# Designing a nanobody against a VapC family toxin

The target is a VapC family toxin from a type II toxin-antitoxin system of Cyanophyceae.

Target sequence: MSYVTTWCVITEACHILLKRTGTNAQQTFIHSLEIGAFEVFDLKVQDGKRISELMNQYSSLPMDLADASLIILAEHLGHGRILSVPAIKINHSVKRQKEE

Starting nanobody, numbered sequentially along the chain: QVQLVESGGGLVQAGGSLRLSCAASGSLDNIYAEGWYRQAPGKQRELVATIKSSGGIEYADSVKGRFTISRDNAKNTVYLQMNSLKPEDTAVYYCRHLLLGRYAVIIYWGQGTQVTVSS

Structure prediction before any mutation:
């Protein structure tokens, strides 16, 4: 099992961590990226059109940028790309803190 | 905890057929796509076929018309029907599941099943 996320999701997580907990929690979370706890997928400027389409399609939810970025990542992986990811559990910190 | 278990591999003569199965043990939520990949010795792992939960299917060019991916939702199982097998199809075949999580895409791999096609 491996995890891939986006810088959009990481930015949201860092914002929540800094606001609710402080600088040390945010730095600990960023350190988990450095040690390869999960892989990060870079969006491109060209993805902006697809992001806008997704936000319009799901405007009643609504869909934020972090949500749209994960769908773009899933579309990319669904066309067969294989990402190299270290075998480390990224289990609780990102999910738990976003749910707050 | 989810494990993917592949089965149905083996030794077969060229022109023969095999059916691979990938069963998930445990509960899988928010499946985006399921697929089959293969890796021959000394080569990179490559896509064979994918099926999205929406029903979209894609094949590698090298297997189009010969291989068919399908899903039995009741059994939580994905199949790869391989017909007209060729020696170049010899590889370890891996099942992959993509789940769309709240904060990440989650990737599960099976341990692989060997397919050997003799001439």
């Amino acid at each position: 099992m491996s995890y891939v996320t986006t810088w959009c999701v990481i930015t949201e997580a860092c914002h929540i961590l800094l606001k609710r907990t402080g600088t040390n929690a945010q730095q600990t979370f960023i350190h988990s990226l450095e040690i390869g706890a999960f892989e990060v997928f870079d969006l491109k400027v060209q993805d902006g059109k697809r992001i806008s389409e997704l936000m319009n399609q799901y405007s009643s939810l609504p869909m934020d940028l972090a949500d749209a970025s994960l769908i773009i990542l899933a579309e990319h992986l669904g066309h067969g790309r294989i990402l190299s990811v270290p075998a480390i559990k990224i289990n609780h910190s990102v999910k738990r803190q976003k749910e707050e | 905890q989810v494990q993917l278990v592949e089965s149905g591999g083996g030794l077969v003569q060229a022109g023969g057929s095999l059916r691979l199965s990938c069963a998930a043990s445990g509960s899988l939520d928010n499946i985006y796509a399921e697929g089959w990949y293969r890796q021959a010795p000394g080569k990179q792992r490559e896509l064979v076929a994918t099926i999205k939960s929406s029903g979209g299917i894609e094949y590698a060019d090298s297997v189009k018309g010969r291989f068919t991916i399908s899903r039995d939702n009741a059994k939580n199982t994905v199949y790869l029907q391989m017909n007209s097998l060729k020696p170049e199809d010899t590889a370890v075949y891996y099942c992959r599941h993509l789940l769309l999580g709240r904060y990440a895409v989650i990737i599960y791999w099976g341990q692989g099943t060997q397919v050997t096609v003799s001439s």

Every structure and binding outcome here is computed, and none has been measured.

## Thr50Tyr, Arg102Trp, Tyr103Val and Ile107Tyr

Are these changes to the starting nanobody, the first parent, harmful or helpful? Very harmful, the prediction suggests. In CDR3, Val103 still touches target Val9 but loses tyrosine's contacts with target Lys95 and Lys98. The three new aromatic residues all add contacts, yet the pose shifts and framework residues Tyr37 and Arg45 leave target Ile82. No single change can be blamed, and the parent stays.

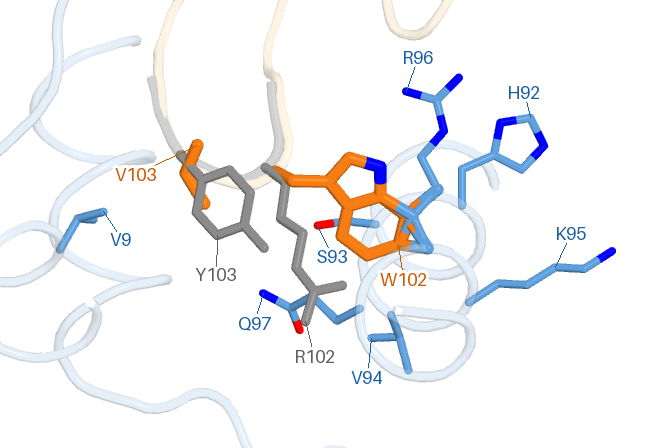
Tyr103Val and Arg102Trp near target Val9 and His92 to Gln97, with old side chains gray, new ones orange and target residues blue. Here and below, any dashes link polar atoms that lie close in one sampled model; only those that persist from model to model count as bonds in the text.

## Tyr32Thr, Leu98His, Tyr103Ser and Ile107Val

What do these changes do to predicted affinity? They lower it sharply, and the binder cannot be placed reliably. In the parent, Tyr32 of CDR1 rests on target Ala74 and Glu75, while Leu98, Tyr103 and Ile107 of CDR3 meet target Leu77, Val9 and Val4, respectively. Each replacement is smaller or more polar, so together they probably remove too much nonpolar packing.

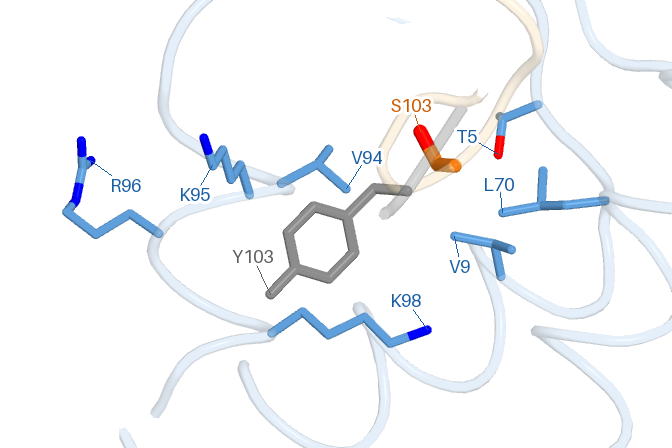
Tyr103Ser overlaid on the parent's pose, near target Thr5, Val9 and Lys95.

## Arg96Met

Is the Arg96Met variant going to bind the target worse? Yes, it is predicted to. Arg96 in the binder's CDR3 hydrogen-bonds to the target backbone at Leu77 and Arg81. Methionine has no side-chain donor and makes no lasting contact. New bonds from binder Tyr37 and Thr50 to the target backbone seem not to compensate.

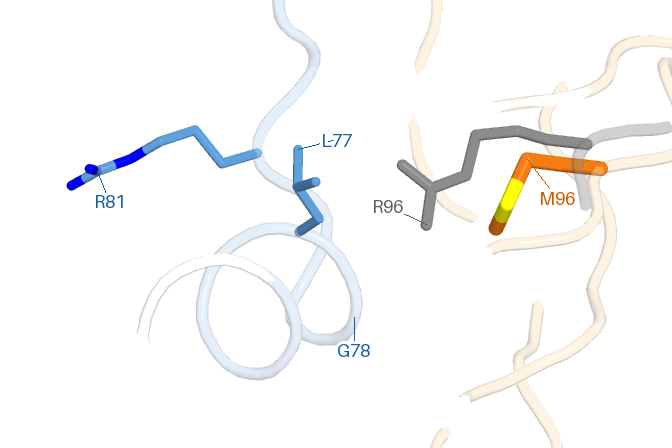
Arg96Met beside target Leu77, Gly78 and Arg81.

## Ala104Phe

Is Ala104Phe harmful or helpful? Helpful, according to the prediction. This CDR3 alanine touches only target Tyr3, whereas phenylalanine also reaches target Val4, Thr5 and Phe38. The ring probably covers a partly aromatic surface that a methyl group leaves exposed. This design becomes the parent.

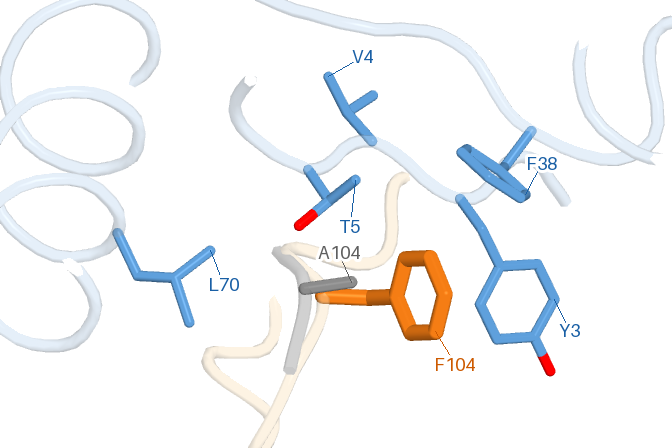
Ala104Phe with target Tyr3, Val4, Thr5 and Phe38.

## Phe104Lys

What does Phe104Lys do to the binder's affinity? Predicted affinity drops steeply, and no dependable pose emerges. A flexible, positively charged chain seems a poor substitute for a ring lying against target Tyr3 and Phe38. Phe104 stays.

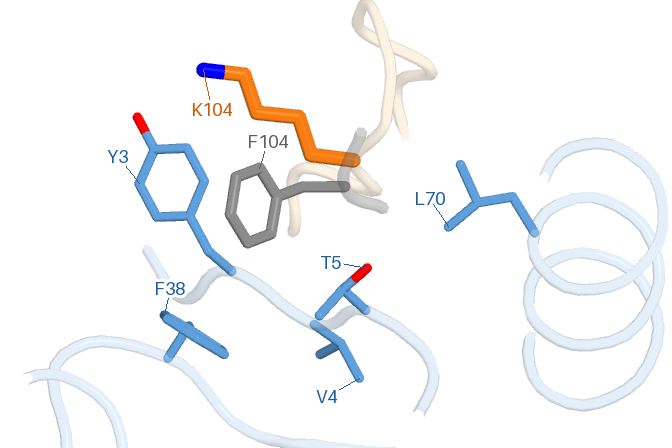
Phe104Lys overlaid on the parent's pose, near target Tyr3 and Phe38.

## Tyr103Phe

Will the Tyr103Phe variant bind worse? No, it is expected to bind better. Both rings lie against target Val9, and both residues hydrogen-bond through their backbone to target Thr5. Binder Arg96 even loses its bond to target Arg81, so the contacts do not explain the gain. Perhaps the nonpolar surroundings favor a ring with no hydroxyl. This design is the new parent.

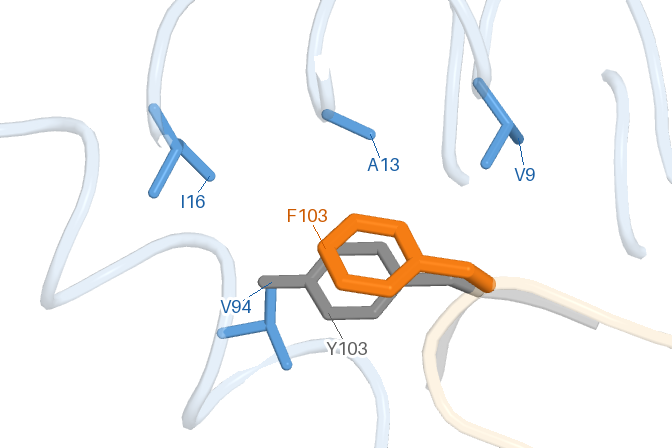
Tyr103Phe near target Val9, Ala13, Ile16 and Val94.

## Glu34Arg, Ser54Asp, Phe103Tyr and Phe104Ala

Do these changes hurt or help? They hurt, in the model. Binder positions 34 in CDR1 and 54 in CDR2 make no stable contact before or after. Tyr103 keeps the same contacts, but Ala104 retreats to target Tyr3 alone, and the pose moves. Undoing both earlier gains is the likeliest cause, so the parent is kept.

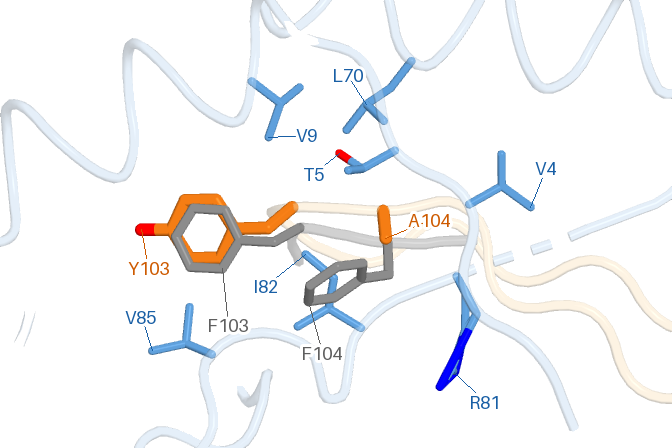
Phe104Ala and Phe103Tyr with target Val4, Thr5 and Val9.

## Leu98Glu

How does Leu98Glu affect affinity? It greatly reduces predicted affinity. The CDR3 leucine sits against Leu77 on a target helix, while glutamate meets target Ala74 instead. The pose shifts, and binder Ile107 loses its packing on target Val4. Placing a carboxylate against this nonpolar surface probably costs hydration with little in return.

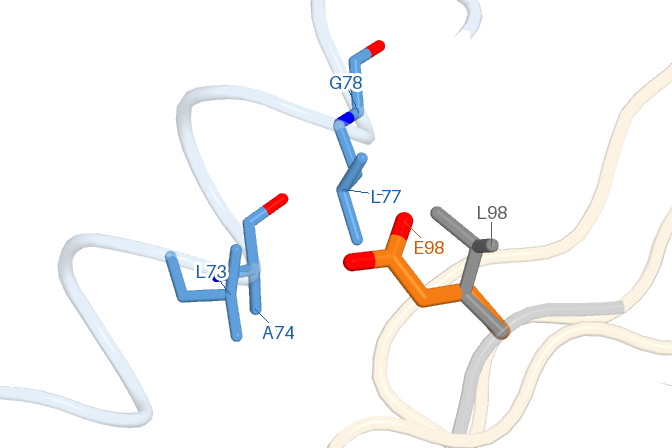
Leu98Glu beside target Leu73, Ala74 and Leu77.

## Asn30Gly, Lys52Glu, Arg102Tyr and Phe104Tyr

Is this variant going to bind worse? No, about equally, by prediction. Glu52 in CDR2 loses lysine's hydrogen bond to the target Gly78 backbone, and Tyr104 touches only target Tyr3. Meanwhile, Tyr102 gains packing on target Ile88 and Lys89, and Gly30 in CDR1 grazes that lysine. Gains and losses may cancel, and the parent is unchanged.

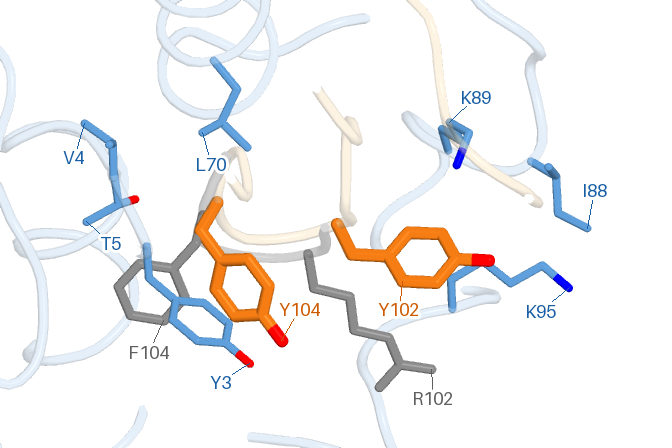
Phe104Tyr and Arg102Tyr with target Tyr3, Ile88 and Lys89.

## Asn30Ile, Glu58Asp, Leu100Val and Tyr108Ser

Is this combination harmful or helpful? Harmful, the model indicates. In CDR3, Val100 gives up leucine's packing on target Leu70 and merely brushes target Ile71 and Ala74, while Ser108 hardly reaches target Met1. Asp58 in CDR2 loses a faint contact with target His79, and binder position 30 stays unengaged. The shorter side chains probably share the cost.

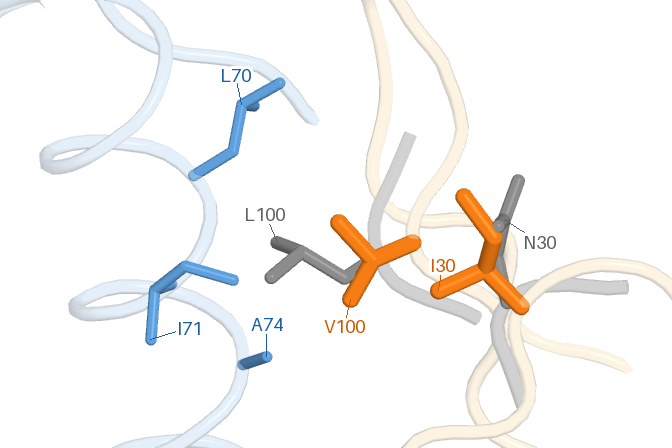
Leu100Val and Asn30Ile, with target Leu70, Ile71 and Ala74.

## Phe104Arg

What does Phe104Arg do to predicted affinity? It lowers it a great deal. Arginine keeps contact with target Tyr3 but not with Val4, Thr5 or Phe38, although binder Arg96 regains its bond to target Arg81. Alanine also reaches only Tyr3 and fares less badly, so the positive charge, shared with lysine, is probably part of the problem.

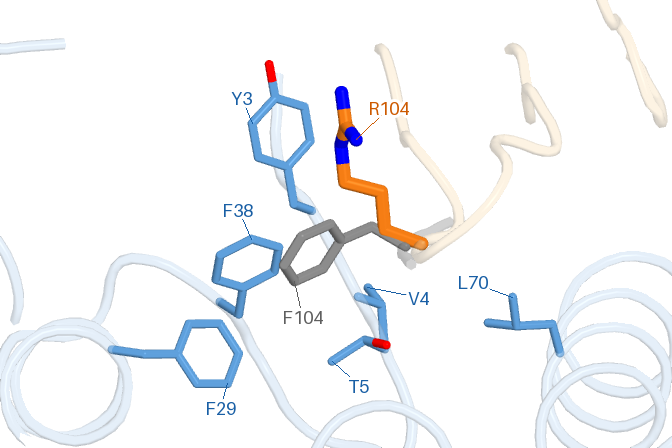
Phe104Arg near target Tyr3, Val4, Thr5 and Phe38.

## Val105Trp

Will the Val105Trp variant bind worse? Yes, much worse in the prediction. This CDR3 valine pairs its backbone with target Val4 and packs against target Leu73, Ala74 and Leu77. Tryptophan retains all of that and adds a hydrogen bond to the target Leu70 backbone, so the contacts alone do not account for the loss. The indole may be too bulky for the space between strand and helix.

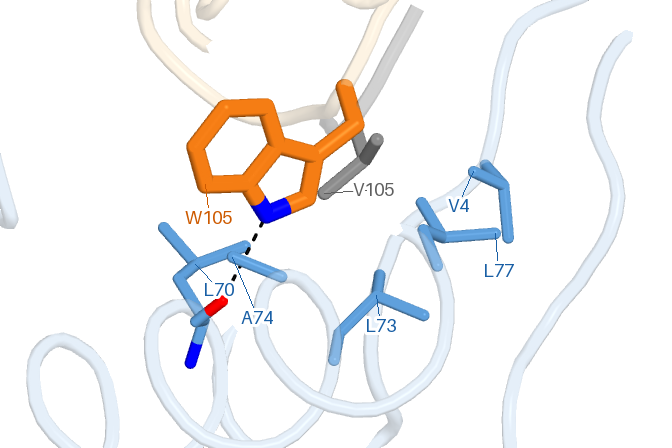
Val105Trp among target Val4, Leu70, Leu73, Ala74 and Leu77.

## Ile107Val

Is Ile107Val harmful or helpful? Harmful, as modelled. The backbone pairing of this CDR3 residue with target Ser2 survives, but its side-chain packing on target Val4 and Leu77 disappears. One carbon smaller, valine apparently falls short of both.

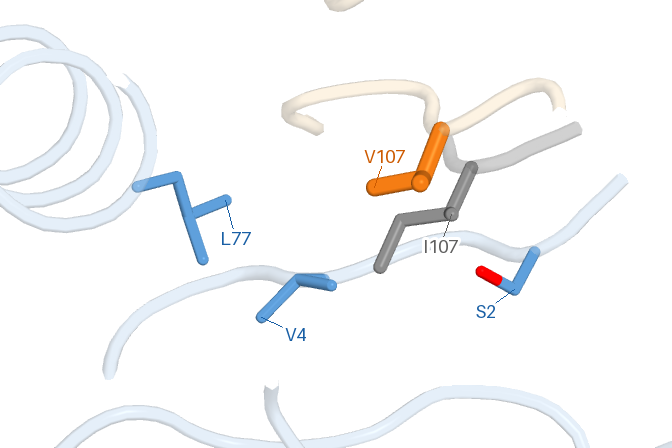
Ile107Val beside target Ser2, Val4 and Leu77.

## Ile107Phe

What does Ile107Phe do to affinity? Predicted affinity falls. Phenylalanine keeps the backbone pairing and lies on target Ser2 and Val4, but misses target Leu77. Since a smaller and a larger side chain both lose that leucine, isoleucine's particular shape seems to matter.

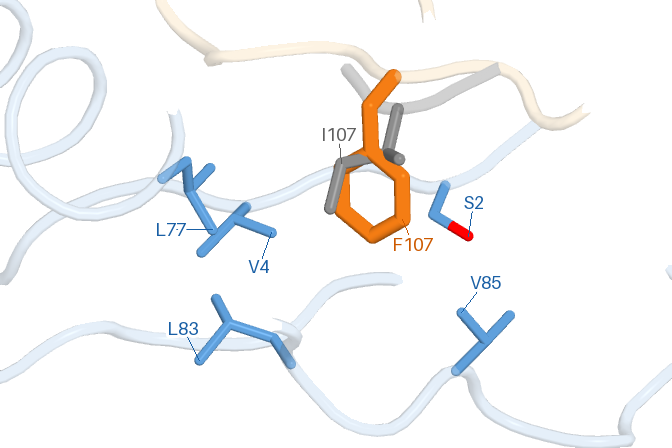
Ile107Phe with target Ser2, Val4 and Leu77.

## Ile106Phe

Is the Ile106Phe variant going to bind worse? Yes, that is the prediction. This CDR3 isoleucine spans target Met1 and Tyr3, whereas phenylalanine touches only Tyr3. Binder Arg96 recovers its bond to target Arg81, but that seems not to offset the lost packing. A branched side chain may sit better on this strand.

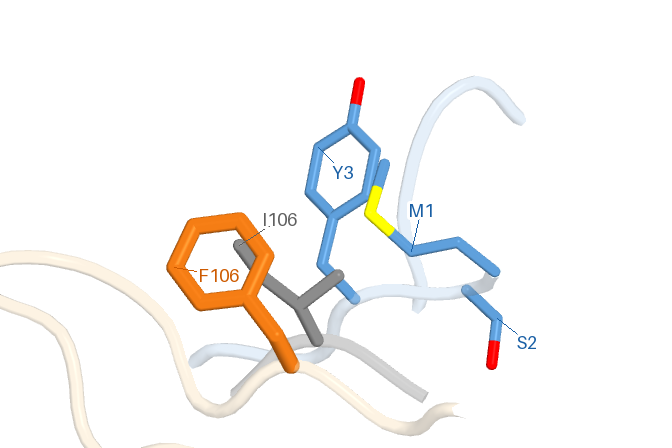
Ile106Phe against target Met1, Ser2 and Tyr3.

## Leu98Phe

Does Leu98Phe hurt or help? It hurts badly in the model, which finds no trustworthy pose. Phenylalanine is hydrophobic, like the leucine that meets target Leu77, but its rigid ring may not fit. Taken with the glutamate result, this suggests that the site demands both nonpolar character and the right shape.

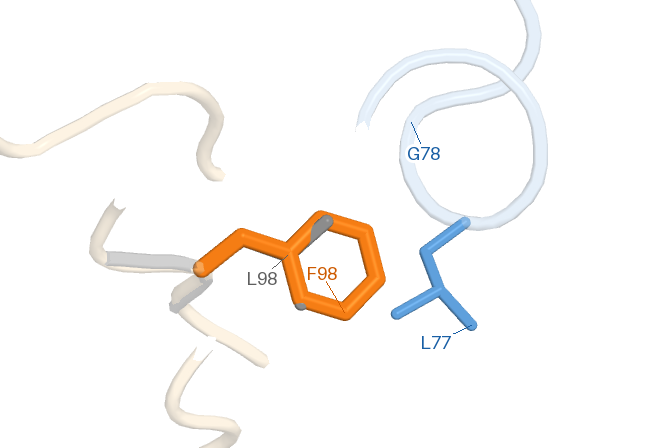
Leu98Phe overlaid on the parent's pose, beside target Leu77 and Gly78.

## Lys52Arg

What does Lys52Arg do to predicted affinity? Nothing meaningful. Like the CDR2 lysine, arginine bonds to the target Gly78 backbone and rests on target Gly80. It adds a bond to the target His79 backbone, and binder Ser54 picks up target Leu83. Either basic residue appears to serve this loop, and Lys52 stays.

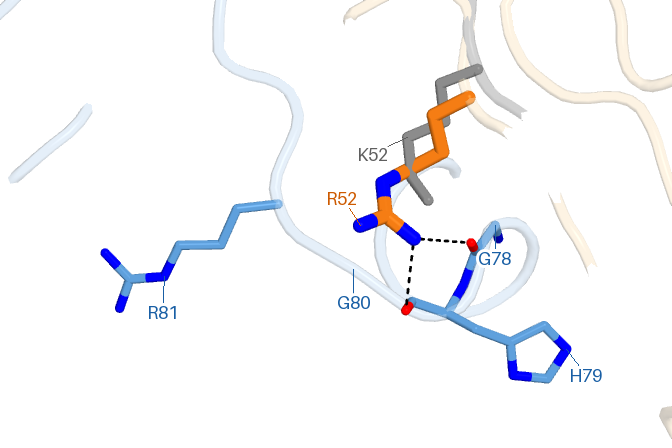
Lys52Arg along target Gly78 to Arg81.

## Gly101Leu

Will the Gly101Leu variant bind worse? Yes, it is expected to. Both residues only skim target Leu70, so leucine adds no real packing, and binder Phe104 loses touch with target Val4. Glycine may allow a bend in CDR3 that leucine resists, though the contacts cannot establish this.

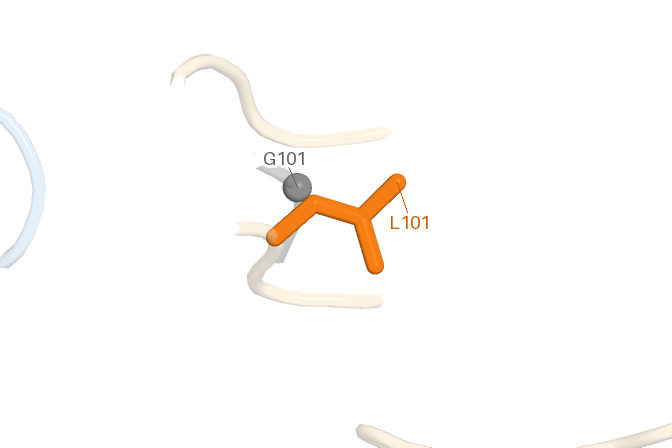
Gly101Leu, with no target residue close enough to be drawn.

## Asp29Phe, Glu34Met, Ser54Asp and Gly56Ser

Are these changes harmful or helpful? Helpful, the prediction says, and they are carried forward. In CDR2, Asp54 packs on target Ile82 and hydrogen-bonds to the target Leu83 backbone, where serine made no lasting contact. Ser56 grazes target Arg81, while Phe29 and Met34 in CDR1 stay off the target. Binder Asn30 and Leu100 gain target Ile88 and Ile71, respectively, though Phe104 loses target Val4.

Asp54 is a tempting explanation, but it is never tested alone, and it makes no stable contact in the earlier, losing design that includes it.

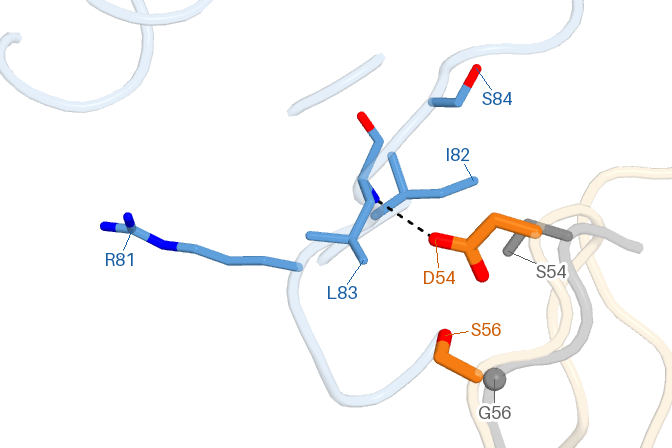
Ser54Asp and Gly56Ser beside target Arg81 to Ser84.

## The resulting design

The best design overall combines Ala104Phe and Tyr103Phe with Asp29Phe, Glu34Met, Ser54Asp and Gly56Ser. It is predicted to bind far better than the starting nanobody, through a confidently modelled interface.

Its sequence: QVQLVESGGGLVQAGGSLRLSCAASGSLFNIYAMGWYRQAPGKQRELVATIKSDGSIEYADSVKGRFTISRDNAKNTVYLQMNSLKPEDTAVYYCRHLLLGRFFVIIYWGQGTQVTVSS

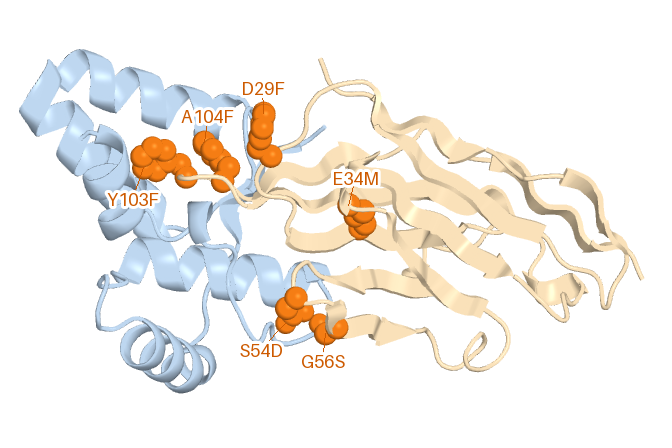
The whole final complex, with the target pale blue, the binder pale orange and side chains that differ from the start as orange spheres.

## What this target wants from a binder

The predictions favor a CDR3 that runs along the target's first strand, with the backbones of binder residues 103, 105 and 107 bonding to target Thr5, Val4 and Ser2. Phenylalanine is preferred at 103, against target Val9, and at 104, against target Tyr3 and Phe38. Ile106 and Tyr108 cover the target's N-terminus.

Around target Leu77, the predictions favor closely fitting aliphatic side chains: the binder's Leu98, Val105 and Ile107. Polar groups are useful where they meet target backbone, as binder Arg96 does at Leu77 and Lys52 at Gly78. Asp54 may play the same role at target Leu83, though it has only been tried alongside other changes.

The predictions disfavor positive charge at binder position 104, negative charge at 98, and large rings at 98, 105, 106 and 107. They also argue against shortening Ile107, replacing Gly101 with leucine or removing the donors of Arg96. An extra contact is no guarantee of better predicted binding, and at this site the fit of a side chain appears to matter more.